Designing an antibody Fv against the sulfurtransferase TusA

The target, TusA from Pseudomonadota: MHVDQEVDTRGLNCPLPILKAKKALAAMQSGQLLKVVATDTGSIRDFQAFAKQTGNELVEQQTVGDEFIHILRRR

The starting Fv: VH: QITLKESGPTLVKPTQTLTLTCSFSGFPFVNAIVVLGWIRQPPGKALEWLALIWFSDSKVHTTSLKTRLTISKDTSKNQVVLTMTNMDPVDTATYYCARGDFQVQSESLPFEIWGQGTTVTVSS VL: ELVLTQPPSVSAAPGQKVTISCSGSSSILEGKYISWYQQLPGTAPKLLIYDNNQRPSGIPDRFSGSKSGTSATLGITGLQTGDEADYYCGTWDNSVKEFVFGGGTELTVL

Backbone model:
């Protein structure tokens, strides 16, 4: 899947993955895709809540080894 | 208008468990960067942060009291609850509920919204 | 150890300027953002300054903040008797998941 921006949040815990994703999305245009890479297991629930509250679409969540991939579409 | 209101017992005996409720209104607690937290202040002393909770149910507690503190939420009632075990006279304080919004650029946490506080006395 | 140090008390005459310091170790304050809180007698704390120098809506510009290295400063100009209060600095350290308040400063307007 092609993404327009990527943010690496491995080794970071709540709230940093969300804050860094929000910062990146603010600089993006509507419809663009952001990939967030995280290791915090709490990020799965956090990005579900974030997408619901902000209107950014959570297109995909994957677990790859010990990493979690969150794909968001900028509203 | 955002409001927070603390409620619970005003008198607790040593060794008992304290349960405090923060009732909030004027916002849905669904924003990933918003936290509700508890801060206490013994009479004539400094503010002491105790705990935070996110909508996601992520939680943090001050290290010195971590084994005694539980923070939880009931989103159907718009409430956040603090439980503190094994109360002691030194835990006599005014307990405040507060809301903080993490600042995206600075990643800082200012507490802008405070309840009026509830005073808890721990005495036999 | 997360410790923010404030002077226990400061005083100045009505109409004068006062500053209140908040200091900590470089590991605590370097790259961090300070908030300041006013607590009038018998009331809950009120946010005065966030992100070192930003005022929330409704805070008059005679309240100011600055930060340099390991020290932050709250400035209050045109002191009024209604400014008599306790003042706290605070900061969030995400690496250790702790919020810490300073010890507080009692402002007396003489």

The site has a nonpolar middle (Cys14, Pro15, Leu16, Ile18, Leu19, Ala49 and Phe50), formed by a loop and two helices. The first helix also carries the basic Lys20, Lys22 and Lys23. The second carries Gly42, Arg45, Asp46 and Gln53, with Asp40 in the loop before it.

Binder residues are marked VH or VL and numbered sequentially along each chain; unmarked residues belong to TusA. At the start, CDR-H1 meets the nonpolar middle, CDR-H2 reaches from Cys14 to the second helix, CDR-H3 follows the first helix, and CDR-L3 touches Cys14 and Leu16. Each round tries one or more swaps on the incumbent, the best design so far. Every structure and binding effect here is a computational prediction, not a measurement.

Round 1. What does VH S56N do in CDR-H2? Result: Predicted affinity is about unchanged, and the starting design remains the incumbent. VH Ser56 hydrogen-bonds to Asp46 and, through its backbone, to Arg45. The longer asparagine instead lies against Cys14 and bonds to Asp40. The pose shifts, bringing VH Val30 against Arg45 and VH Asn31 against Arg45 and Ala49. Meanwhile VH Ile33 leaves Leu19, VL Asn94 leaves Leu16, and VH Glu107 loses its salt bridge to Lys20. Gains and losses appear to cancel.

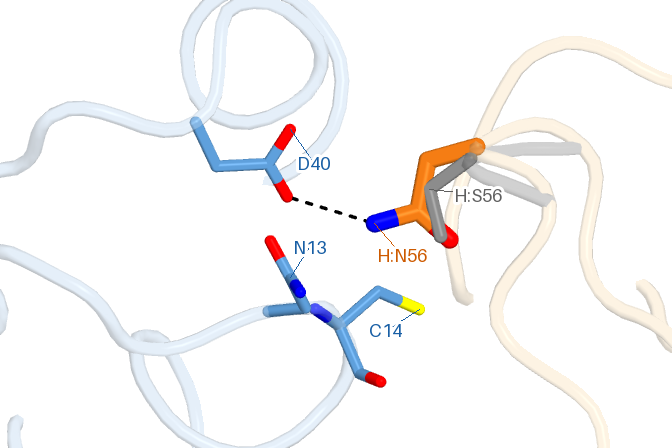
VH S56N near target Asn13, Cys14 and Asp40, with the old binder laid onto the new pose, the old side chain gray, the new one orange and target residues blue. Dashes in these pictures mark polar contacts in a single prediction; some don't hold up in repeat predictions, and the text doesn't count them.

Round 2. How does an added hydroxyl, VH F102Y, fare in CDR-H3? Result: Predicted affinity decreases. VH Phe102 rests on Pro15 and Leu19, a natural setting for a nonpolar ring. The variant cannot be placed reliably, so its contacts are unknown, but burying a hydroxyl there without a partner could be costly.

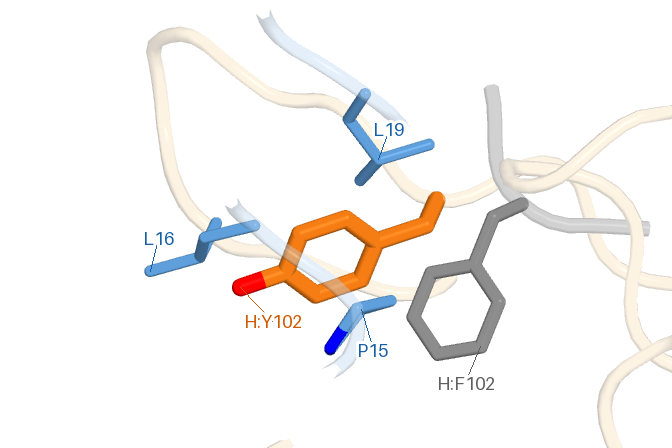
VH F102Y with target Pro15, Leu16 and Leu19.

Round 3. What about VH S56N + Q103P + E107D, spread over CDR-H2 and CDR-H3? Result: The variant comes out behind in the prediction. In the incumbent, VH Ser56 bonds to Arg45 and Asp46, VH Gln103 has no lasting contact, and VH Glu107 lies along Leu16 and Leu19 while pairing with Lys20. Aspartate has less reach and proline may bend the loop, but the new pose is uncertain and no single swap can be blamed.

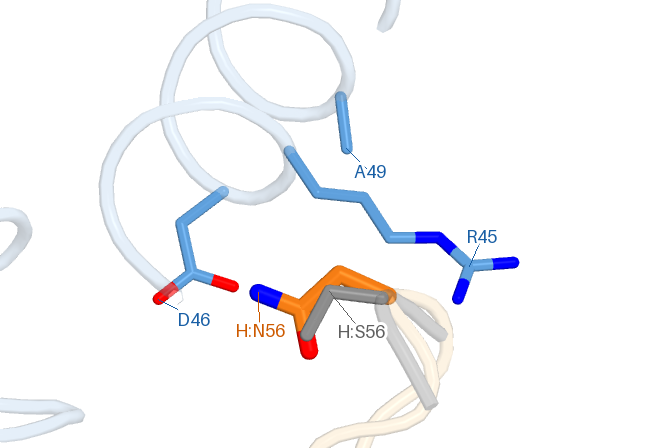
VH S56N, laid onto the earlier pose, with target Arg45, Asp46 and Ala49.

Round 4. What follows from VH N31D + S56N + S58K in CDR-H1 and CDR-H2? Result: The predicted effect is negative. Besides replacing the hydrogen-bonding VH Ser56, this puts charges at the rim, where VH Asn31 grazes Gln53 and VH Ser58 grazes Cys14 and Asp46. With no dependable structure for the variant, contacts cannot explain the loss.

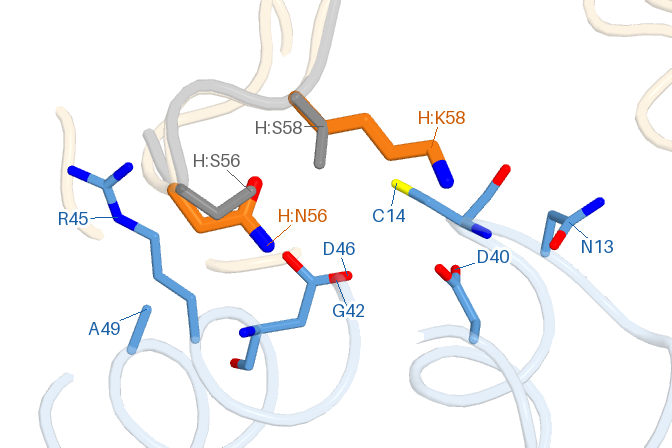
VH S56N + S58K, laid onto the earlier pose, with target Cys14, Asp40, Arg45 and Asp46.

Round 5. What if that CDR-H2 serine becomes glutamate, VH S56E? Result: Predicted affinity is lower. VH Ser56 can donate a hydrogen bond to Asp46, which a charged glutamate cannot. Although Arg45 is nearby, repulsion from Asp46 may dominate; the pose is too uncertain to confirm it.

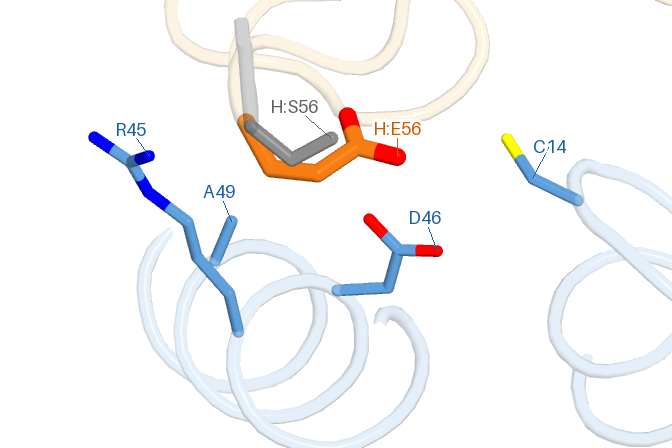
VH S56E, laid onto the earlier pose, with target Cys14, Arg45, Asp46 and Ala49.

Round 6. How does a larger ring, VH F102W, compare? Result: By the model, the variant is less likely to bind. Its placement is unresolved, leaving the fate of the contacts with Pro15 and Leu19 unknown. Tryptophan and tyrosine both add bulk and a polar group, so together they suggest that this patch prefers the plain phenyl ring.

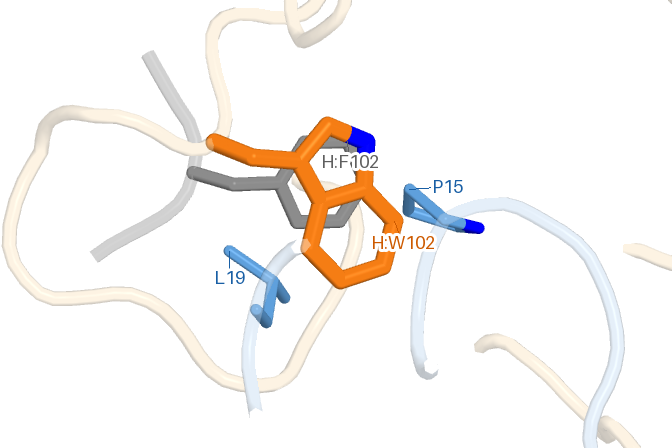
VH F102W with target Pro15 and Leu19.

Round 7. What happens when CDR-H3 takes VH F102R + V104Y + E107A? Result: Predicted affinity decreases. Arginine replaces the ring on Pro15 and Leu19, tyrosine replaces the compact VH Val104 beside Lys22 and Lys23, and alanine removes the acid paired with Lys20. A more positive loop plausibly suits this lysine-rich helix poorly, though no reliable pose emerges and the swaps cannot be separated.

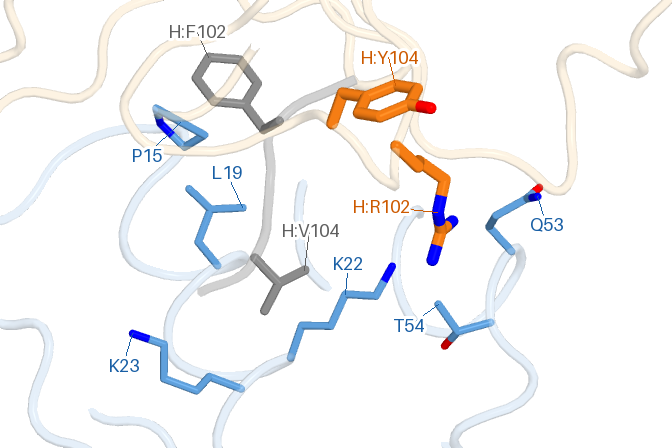
VH F102R + V104Y, laid onto the earlier pose, with target Pro15, Leu19, Lys22 and Lys23.

Round 8. How do VH I33V + VH D57T + VL N94S act together? Result: They come out behind in the prediction. In the incumbent, VH Ile33 in CDR-H1 touches Leu19 and Lys22, VL Asn94 in CDR-L3 touches Leu16, and VH Asp57 in CDR-H2 only brushes Arg45. Shortening the first two side chains may loosen the fit, but the variant has no trustworthy structure to show it.

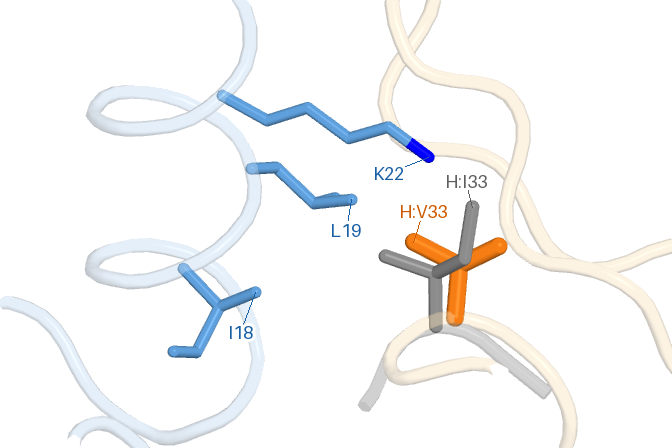
VH I33V with target Ile18, Leu19 and Lys22.

Round 9. What does VH D57W do at the edge of the interface? Result: Its predicted effect is negative. A small acid that scarcely reaches Arg45 becomes a bulky aromatic. So faint a contact explains little, and the new binding geometry is undetermined.

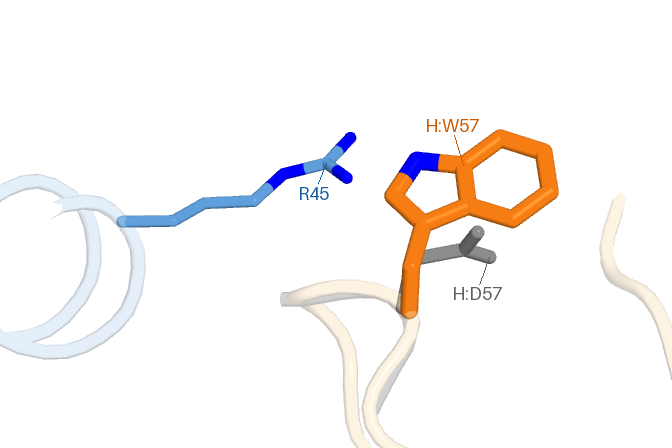
VH D57W, laid onto the earlier pose, with target Arg45.

Round 10. What comes of VH A32P + VH I33L + VL K97E in CDR-H1 and CDR-L3? Result: Predicted affinity increases greatly, and this variant becomes the incumbent. VH Pro32 keeps alanine's contacts with Ile18 and Phe50 and adds Asp46 and Ala49. VH Leu33 stays on Leu19 and trades Lys22 for Ile18. VL Glu97 gives up lysine's hydrogen bond to the Cys14 backbone and only skims Asn13 and Cys14. Elsewhere, VH Ser58 settles against Cys14 and VH Ser56 loses its backbone bond to Arg45. Fuller coverage of the nonpolar middle is a plausible cause, but the credit belongs to the three swaps jointly.

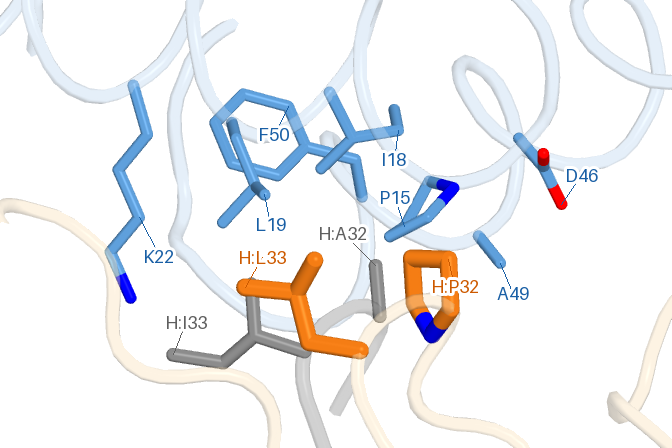
VH A32P + I33L with target Ile18, Leu19, Lys22, Asp46, Ala49 and Phe50.

Round 11. Does exchanging aromatics in CDR-H2, VH W54Y, matter? Result: Predicted affinity is higher, and the swap is carried forward. Tyrosine sits against Cys14 and Pro15, just as tryptophan does. Elsewhere contacts are lost: VH Pro32 with Ala49, VH Ser58 with Cys14, and VH Glu107 with Leu16. The smaller ring may fit this target loop more comfortably, but the contacts do not account for the gain.

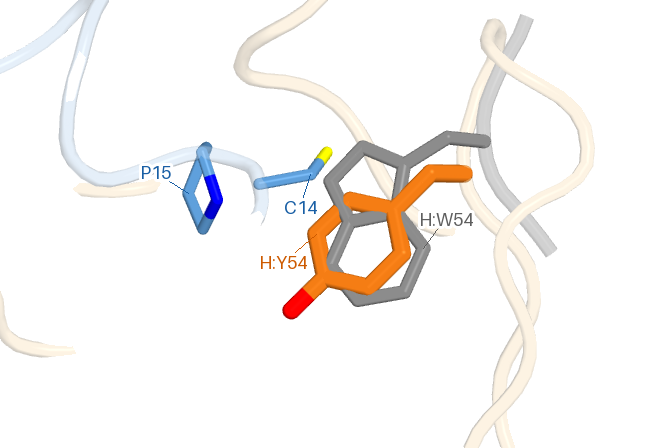
VH W54Y with target Cys14 and Pro15.

Round 12. What does VH S56N do on this incumbent? Result: It comes out far ahead in the prediction and is kept. In the incumbent it replaces, VH Ser56 again bonds to Arg45 through its backbone. Asparagine instead nestles against Gly42 and Asp46, hydrogen-bonding to the Gly42 backbone and to Asp46. VH Pro32 regains Ala49 but leaves Ile18, and VL Glu97 now meets Asn13 with a hydrogen bond. A neutral amide can donate to both a backbone carbonyl and a carboxylate, which probably suits this spot. In round 1 the same swap finds other partners and changes little, so its value seems to depend on how the surrounding residues position it.

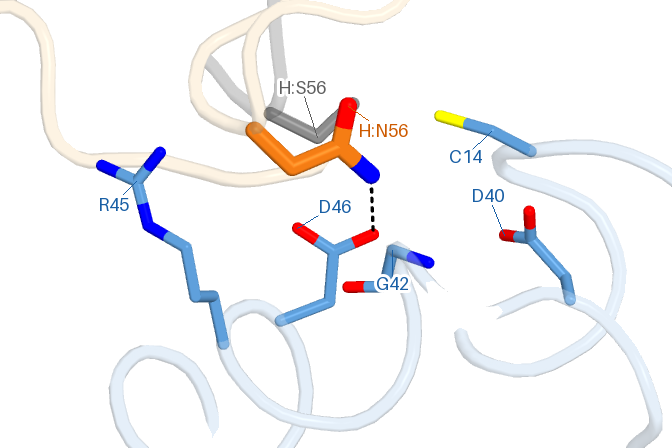
VH S56N with target Cys14, Asp40, Gly42, Arg45 and Asp46.

Round 13. What if the amide becomes an acid of similar shape, VH N56D? Result: Predicted affinity decreases sharply. The hydrogen bonds to Gly42 and Asp46 disappear, leaving a negative charge close to Asp46. New contacts from VH Pro32 to Ile18 and Phe50, and from VH Phe55 to Asp46, do not compensate. Since size hardly changes, repulsion and the missing donor are the likely causes.

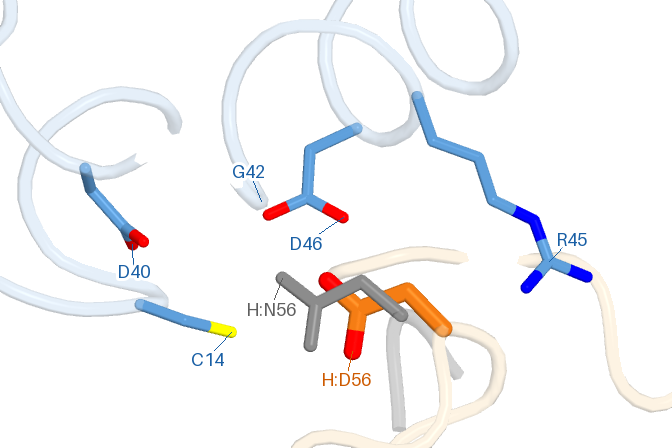
VH N56D with target Asp40, Gly42, Arg45 and Asp46.

Round 14. How does VH F55Y + VH S58K + VL E97R fare across CDR-H2 and CDR-L3? Result: The predicted effect is strongly negative. VH Tyr55 keeps phenylalanine's contacts with Arg45 and Ala49 and adds hydrogen bonds to Arg45 and Asp46. VH Lys58, like serine, touches Cys14, and it forms a salt bridge with Asp40. VH Pro32 gains Ile18 and Phe50, and VH Asn56 gains Arg45. However, VL Arg97 lacks glutamate's bond to Asn13, VH Asn56 loses its hold on Gly42, and VH Tyr54 loses a bond it makes to the Cys14 backbone in the incumbent. The lost interactions may be worth more than the new ones, though no swap is isolated.

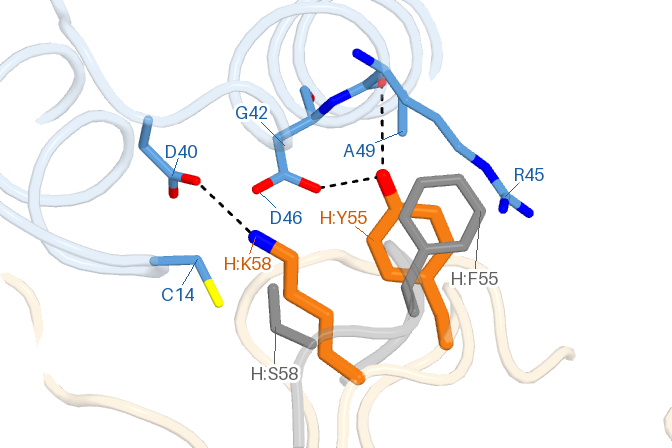
VH F55Y + S58K with target Cys14, Asp40, Arg45, Asp46 and Ala49.

Round 15. What does a longer side chain, VH N56E, bring? Result: Predicted affinity is lower. Glutamate still touches Gly42 and Asp46 and reaches Cys14, but it lacks asparagine's hydrogen bonds and puts its charge near Asp40 and Asp46. VL Glu97 lets go of Asn13, while VH Pro32 picks up Ile18 and Phe50. With rounds 5 and 13, this suggests that the acidic corner of the site repels another acid.

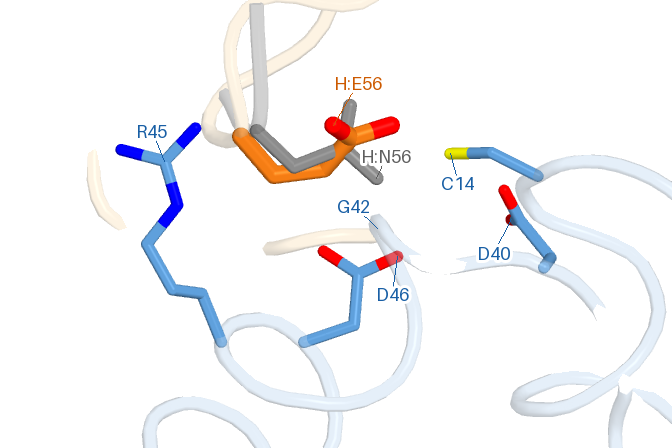
VH N56E with target Cys14, Asp40, Gly42 and Asp46.

Round 16. What about a nonpolar residue next door, VH D57L? Result: The model makes this variant much less likely to bind. Aspartate and leucine both only brush Arg45, and the one other change, that framework VH Lys73 no longer sits near the like-charged Arg45, should if anything help. The contacts do not explain the drop. Since the threonine and tryptophan variants also trail, VH Asp57 may support the shape of CDR-H2 or its local charge balance.

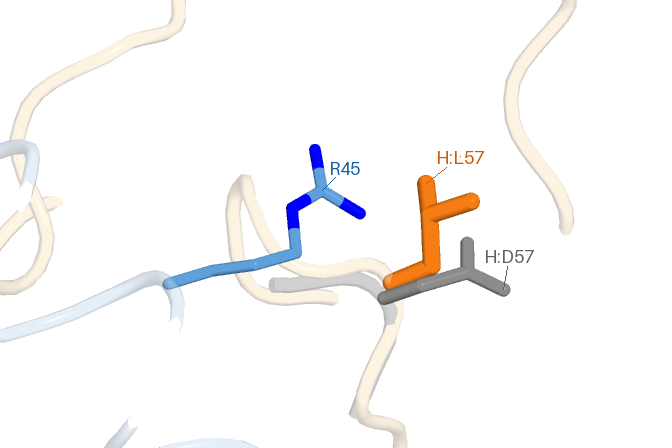
VH D57L with target Arg45.

Round 17. What follows from VH Y54E + V104L + E107P in CDR-H2 and CDR-H3? Result: The variant comes out far behind in the prediction. In the incumbent, VH Tyr54 covers Cys14 and Pro15, VH Val104 meets Leu19 and Lys22, and VH Glu107 forms salt bridges with Lys20 and Lys23. Removing both the ring and that acid could weaken separate parts of the interface, but without a credible pose the loss cannot be apportioned.

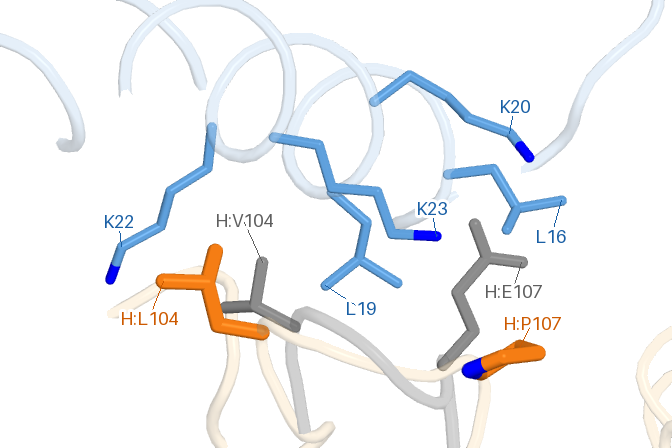
VH V104L + E107P, laid onto the earlier pose, with target Leu19, Lys20, Lys22 and Lys23.

The best design is the incumbent from round 12, which carries VH A32P + I33L + W54Y + S56N and VL K97E. Its predicted affinity is far higher than that of the start, and its interface is modelled with confidence.

Its sequence: VH: QITLKESGPTLVKPTQTLTLTCSFSGFPFVNPLVVLGWIRQPPGKALEWLALIYFNDSKVHTTSLKTRLTISKDTSKNQVVLTMTNMDPVDTATYYCARGDFQVQSESLPFEIWGQGTTVTVSS VL: ELVLTQPPSVSAAPGQKVTISCSGSSSILEGKYISWYQQLPGTAPKLLIYDNNQRPSGIPDRFSGSKSGTSATLGITGLQTGDEADYYCGTWDNSVEEFVFGGGTELTVL

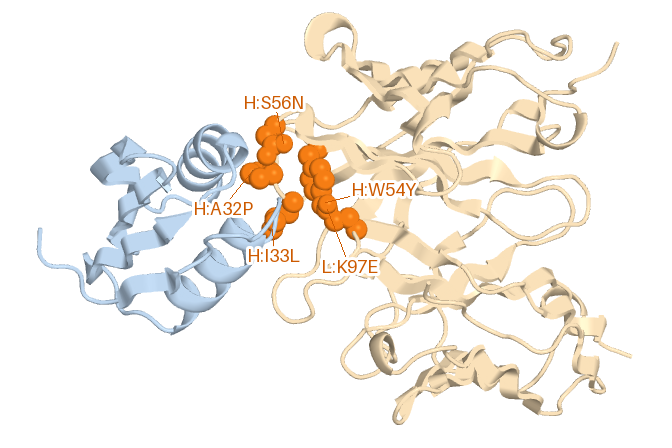
The whole final complex, with TusA pale blue, the Fv pale orange and the side chains that differ from the start as orange spheres.

So what does TusA want from a binder? Over the middle of the site, the predictions favor nonpolar side chains: VH Leu33 on Pro15, Ile18 and Leu19, VH Phe102 on Pro15 and Leu19, and VH Pro32 on Ala49 and Asp46. They prefer tyrosine to tryptophan at VH position 54, against Cys14 and Pro15.

Around that middle, they favor matched polar groups. The clearest is the neutral donor VH Asn56 facing Gly42 and Asp46, once the other retained swaps are in place. The best design also bonds VL Glu97 to Asn13 and meets the lysines with VH Val104, the backbone of VH Gln105 and the acid of VH Glu107. None of these four is tested alone, and neither is VH Pro32 or VH Leu33.

The predictions argue against an acid at VH position 56, a larger or more polar ring at VH position 102, and replacing VH Asp57, however slight its contact. They also disfavor the combinations that remove VH Glu107 or that add new polar bonds while giving up those to Asn13, Cys14 and Gly42.